User: My target is ubiquitin carboxyl-hydrolase: MSDTKRKTGRPSKYSDEMAENICEKIANGRSLRSICAEDGMPTTSTVCKWLIENKEFSEQYARARDKQADYFAEEIIEIADSAEAESAAVAKAKLQIDARKWAASKIAPKKYGDKVEQQITGNLAIQADVKLSDLFLSDEE
My starting design is a 63-residue minibinder: SERRRELEEYDYDAAARRQRRQAERVARRLAGGDEELIEPLVELFLDAFEAEVMQLAAFASRE

The two are predicted to dock like this:
């Protein structure tokens, strides 16, 4: 509440500059939680409140998440290209790739649902692993 | 509106803690004991969940 600035001043007031800062970090692959952990950044709850209250911010944030999905899709290719031809390294790379495929499909389903799977399947593992979704859905009930 | 009030009362930190425990369980199962994979997987899963939830909250506020 009090704006003493140096001690407890997590921002609770929306600004265009803060919105652009958050969205840029999201687009570059940062998690929202890691961004909000930085000094001078709002809490995740505050960001959610801003998304509800400010249409312009929610649209900007959605575009940033689309770019984040692009970032993950590029990472998938890099992980696959750099994996060593050893069974342990391939297994680790496959897990990291499958996790990113799942995340991109959740973040940008119109762009990366089937497309991300098709892009990877065209050169990599055919058995796209949908177990991640099943595990979370089963536990959520 | 009641919908907006419900969204504003949603405790994303508490929900994130619950989802973190679930994400940790799933990540440990997938990592097969490789401790270095657990934290990156948890962060990825939680962020994807939070992105989905926040997109839905923003969409609901526009209805």
């Amino acid at each position: 509440m009090s704006d003493t600035k140096r001690k407890t001043g997590r921002p609770s007031k929306y600004s265009d500059e803060m919105a652009e800062n958050i969205c840029e970090k999201i687009a570059n692959g940062r998690s929202l939680r890691s961004i909000c952990a930085e000094d001078g950044m709002p809490t995740t709850s505050t960001v959610c409140k801003w998304l509800i209250e400010n249409k312009e911010f929610s649209e900007q944030y959605a575009r940033a998440r689309d770019k984040q999905a692009d970032y993950f899709a590029e990472e998938i290719i890099e992980i696959a290209d750099s994996a060593e031809a050893e069974s342990a390294a391939v297994a680790k790379a496959k897990l990291q790739i499958d996790a990113r495929k799942w995340a991109a499909s959740k973040i940008a389903p119109k762009k990366y649902g089937d497309k991300v799977e098709q892009q990877i399947t065209g050169n990599l593992a055919i058995q796209a692993d949908v177990k991640l979704s099943d595990l979370f859905l089963s536990d959520e009930e | 509106s009641e919908r907006r009030r419900e969204l504003e009362e949603y405790d994303y930190d508490a929900a994130a803690r619950r989802q973190r425990r679930q994400a940790e369980r799933v990540a440990r199962r997938l990592a097969g004991g490789d401790e270095e994979l657990i934290e990156p997987l948890v962060e990825l899963f939680l962020d994807a969940f939070e992105a989905e939830v926040m997109q839905l909250a923003a969409f609901a506020s526009r209805e």
How does it sit?

Expert: Mostly along its third helix. Binder L44, F45 and A48 cover a target patch around A99, W102 and A103, while binder M54 meets target L32, C48 and L51. Binder D47 and E50 pair with target R65 and R33, respectively. All structures and outcomes here are computed, with no experiments behind them.

User: Binder V26, in helix 2, touches target F136. V26→L: good idea or bad idea for binding?

Expert: Bad idea; predicted binding drops. No reliable pose emerges, though the longer leucine may crowd this spot.

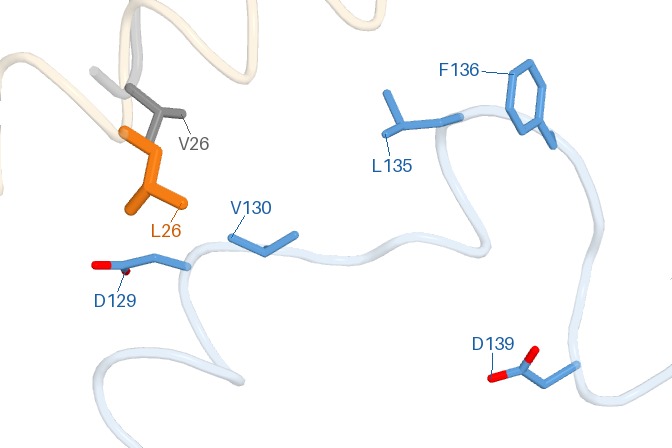
V26→L near target V130 and F136, with the old side chain gray, the new one orange and target residues blue. In every panel, a dashed line is a polar contact in that particular model; some don't hold up in repeat predictions, and the text doesn't count them.

User: In helix 3, L41 rests on target L95. Determine whether binding rises after L41→F.

Expert: No, it is predicted to fall. The binder's placement becomes uncertain; perhaps a rigid ring fits less easily than leucine.

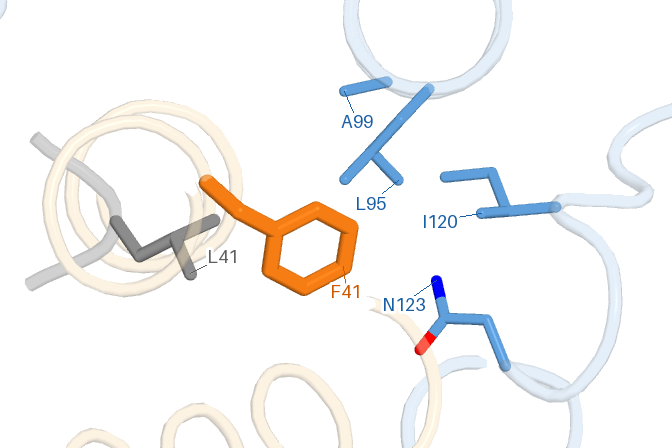
L41→F with target L95 and A99.

User: Binder E43 hydrogen-bonds to target S31. Would E43→P, together with L41→Y, be worth keeping?

Expert: No, modelled binding declines, with no dependable pose. Proline could disrupt helix 3, and tyrosine may share phenylalanine's difficulty, but their effects are not separated.

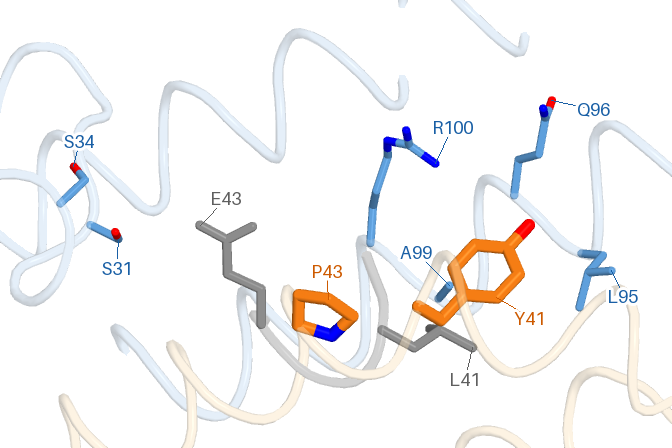
L41→Y and E43→P with target S31 and L95.

User: A31, in helix 2, grazes target L95. Is binding diminished with A31→F?

Expert: Yes, diminished in the prediction. There may be too little room for a ring, though the structure is too uncertain to tell.

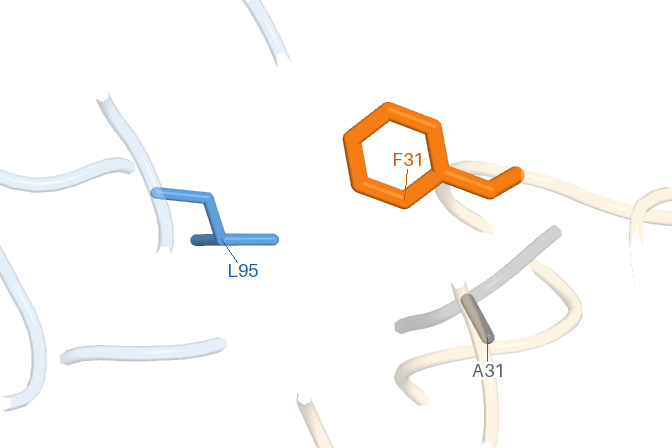
A31→F beside target L95.

User: Binder F45 contacts target A99, W102, L132 and F136, and binder M54 lies against target L32, C48 and L51. Does binding get worse or better with F45→Y plus M54→Q?

Expert: Worse, the prediction says, and no clear pose forms. Both edits bring polar groups to largely nonpolar surfaces, so either could be responsible.

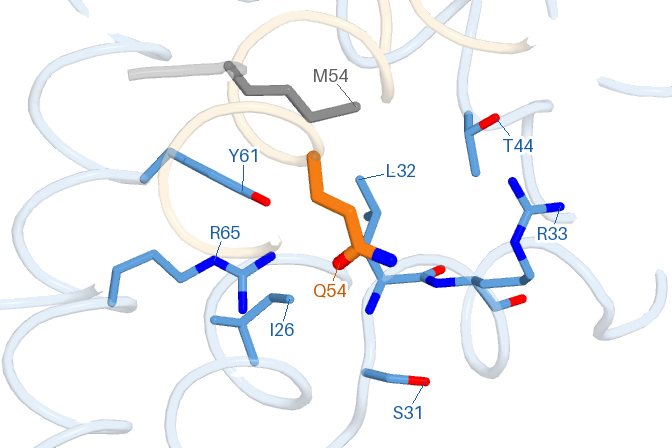
M54→Q overlaid on the template's pose, with target L32, T44 and Y61.

User: I need a binder at least as good as the template, the best design so far. A48 sits against target W102 and A103. Does A48→K clear that bar?

Expert: No, it is predicted to fall short, with no trustworthy placement. A long, charged side chain probably cannot fit where alanine's methyl does.

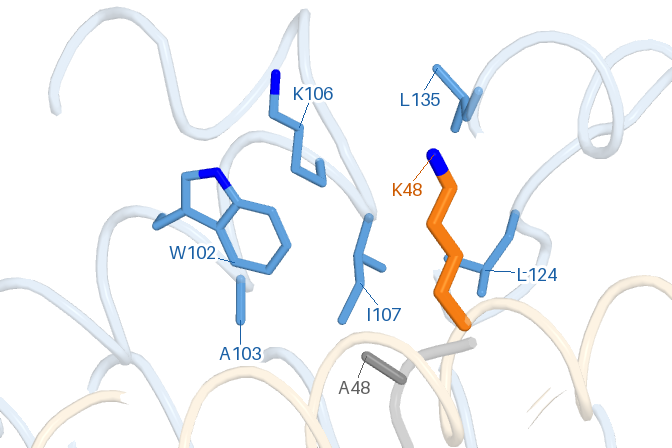
A48→K with target W102, A103 and K106.

User: Back to binder M54, on target L32, C48 and L51. M54→K alone: good idea or bad?

Expert: Bad; computed binding drops and the pose is unresolved. Lysine has similar reach, but burying its charge is probably costly.

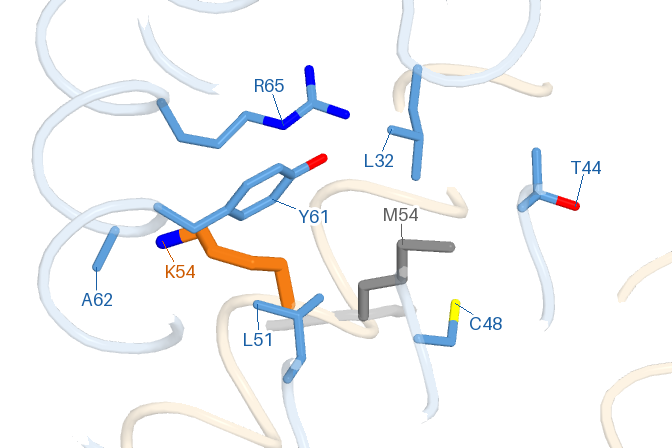
M54→K with target L32, C48 and L51.

User: In helix 3, L44 nestles among target F72, A99, R100 and A103, while binder E52 brushes target K106. Does binding rise after L44→F with E52→W?

Expert: No, predicted binding falls. Added bulk may hold the helix off the target, but without a credible pose that is a guess.

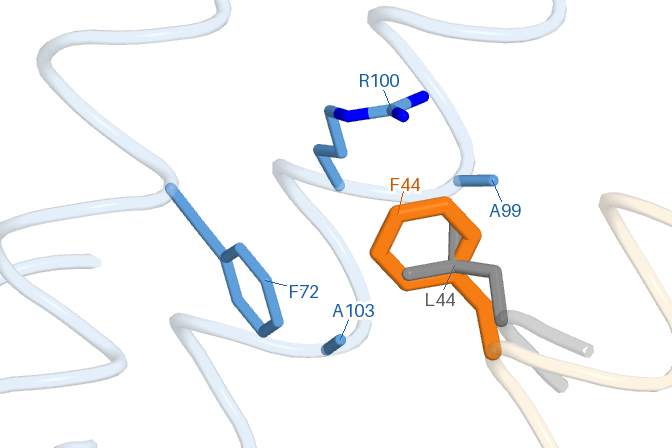
L44→F with target F72, A99, R100 and A103.

User: A57, late in helix 3, lightly touches target I52. Would A57→E be worth keeping?

Expert: No, expected binding declines, leaving the starting design as the template. Placement is again uncertain; a carboxylate may suit that nonpolar neighbour poorly.

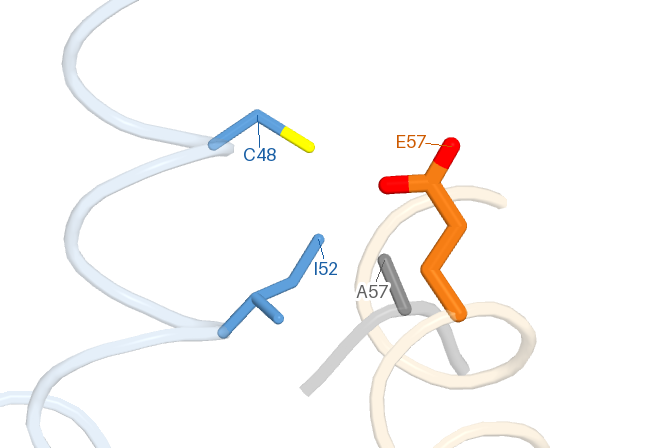
A57→E with target C48 and I52.

User: R3, in helix 1, has no lasting target contact, and A58, in helix 3, touches target L51. Is binding diminished with R3→L plus A58→V?

Expert: No, it is predicted to be greatly enhanced, and this variant becomes the template. Binder L3 meets target I120, and binder V58 meets target S58 and Y61. The pose shifts, bringing binder R4 onto target I52 and binder Y12 onto target T44, while target S31 loses its hold on binder E43. Added nonpolar contact and the new seating probably help, though neither edit can take the credit alone.

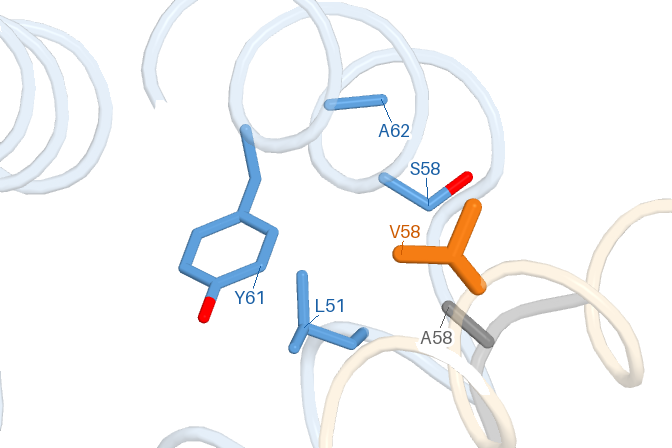
A58→V with target L51, S58 and Y61, the earlier binder overlaid on the variant's pose.

User: Binder A48 now touches target W102, A103 and K106, and its neighbour F49 touches target A128. Does A48→I with F49→M at least match the new template?

Expert: No, it falls far short in the prediction. Isoleucine additionally reaches target I107, but methionine only skims target V130 and L132. The binder shifts, losing its L3 and R4 contacts with target I120 and I52. Bulk at position 48 may displace the helix, though losing the ring could also matter.

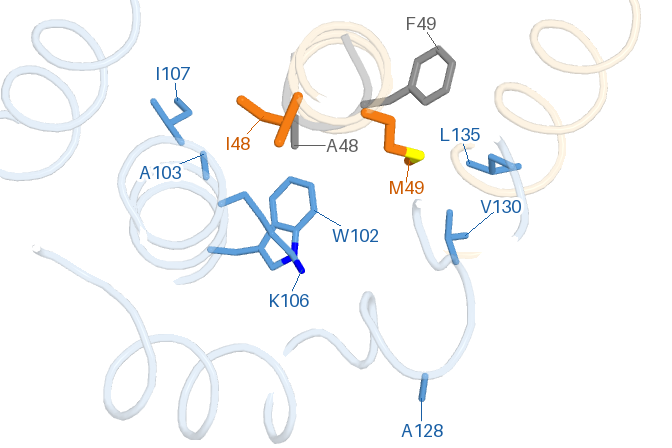
A48→I and F49→M with target W102, I107 and V130.

User: E6, in helix 1, grazes target G122 and L124. Is binding worse or better with E6→R plus A48→M?

Expert: Much worse, by the prediction. Arginine finds no steady partner, methionine trades target K106 for I107, and the shifted pose puts binder E8 near the like-charged target E53. Every variant enlarging position 48 has fared worse, suggesting a tight space, although only lysine is tried alone.

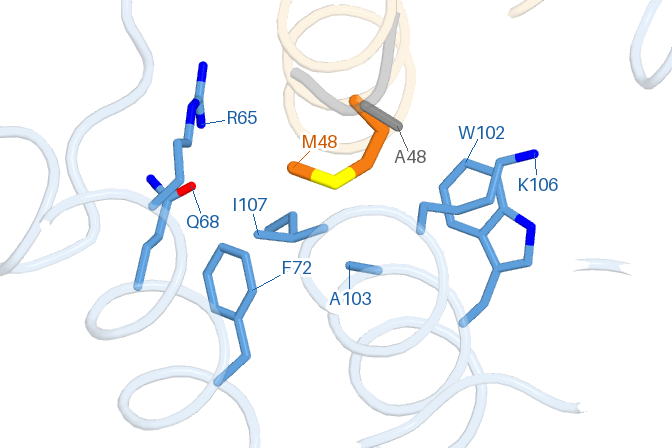
A48→M with target W102, A103 and I107.

User: P40, early in helix 3, makes no consistent target contact. Does P40→E meet the template's standard?

Expert: Yes, it surpasses it in predicted binding and becomes the template. Glutamate hydrogen-bonds to target Q96, lies against it, and forms a salt bridge with target R100. These gains apparently outweigh lost contacts with target I120, D129 and K92. Replacing proline may also steady the helix.

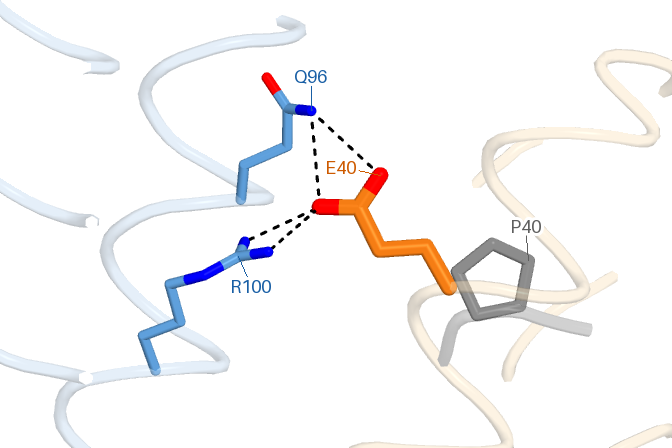
P40→E with target Q96 and R100.

User: Q19, in helix 2, skims target D129 and V130, and binder E52 now rests on target K106. Q19→G with E52→P: good idea or bad?

Expert: Bad; modelled binding drops. Glycine makes no stable contact, proline hardly reaches target K106, and the pose shifts, parting binder E43 from target R33. Both replacements tend to destabilize helices, which may explain this step.

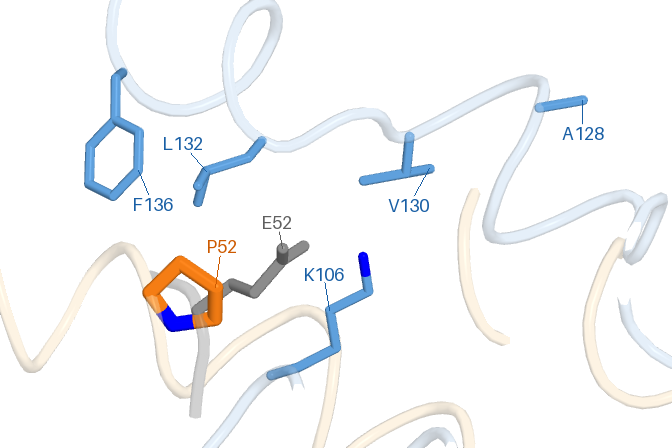
E52→P with target K106 and V130.

User: Binder E6 brushes the target stretch from G122 to A125, and binder F45 contacts target W102, L132 and F136. Determine whether binding rises after E6→M with F45→A.

Expert: No, predicted binding stays about flat, so the template is unchanged. Methionine settles on target L124, and alanine still touches target W102 and F136. Binder V26 also picks up target F136. The ring may be dispensable, or the new contacts may offset its loss.

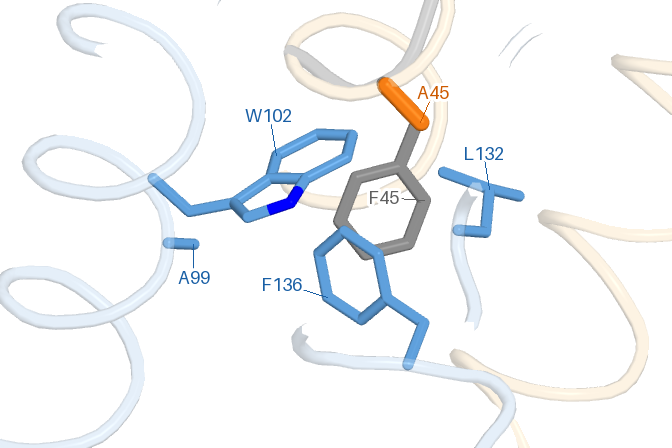
F45→A with target W102, L132 and F136.

User: L30, in helix 2, lies on target L95 and F136, and binder L44 on target F72, A99 and R100. Would L30→E with L44→E be worth keeping?

Expert: No, computed binding declines sharply. Binder E30 keeps the same neighbours, while binder E44 gains a salt bridge to target R100 but leaves target F72. Binder E50 also loses its bridge to target R33. Burying two charges probably costs more than the new pairing repays.

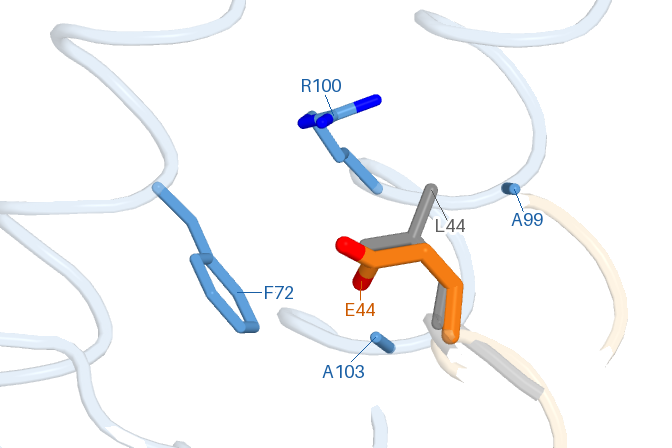
L44→E with target F72, A99 and R100.

User: Which design comes out best, and what does this target want?

Expert: The best carries R3→L, P40→E and A58→V, with a confidently modelled interface and far better predicted binding than the start: SELRRELEEYDYDAAARRQRRQAERVARRLAGGDEELIEELVELFLDAFEAEVMQLAVFASRE

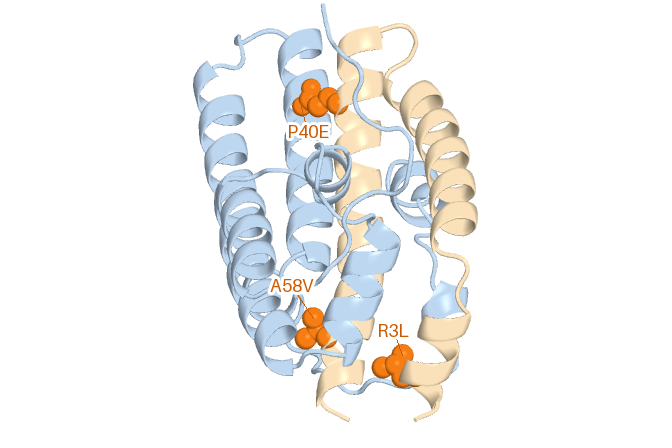
The final complex, target pale blue and binder pale orange, with side chains that differ from the start as orange spheres.

The predictions favor a nonpolar face centred on helix 3. That means leucines at binder positions 30, 41 and 44 for the target surface around L95 and F72, a small alanine at 48 against target W102 and A103, and methionine at 54 against target L32, C48 and L51. Binder L3 and V58 are favored as a pair, though only V58 keeps a target contact in the final design. Position 45 tolerates alanine, at least alongside E6→M.

Around that face, the favored design sets acidic residues against target arginines: binder E40 by R100, and binder E43, D47 and E50 by R33. The predictions argue against charge on the nonpolar face, bulk at 48 and aromatic rings at 31 or 41. Less certainly, since they appear only in paired edits, they also argue against introducing proline or glycine into the helices.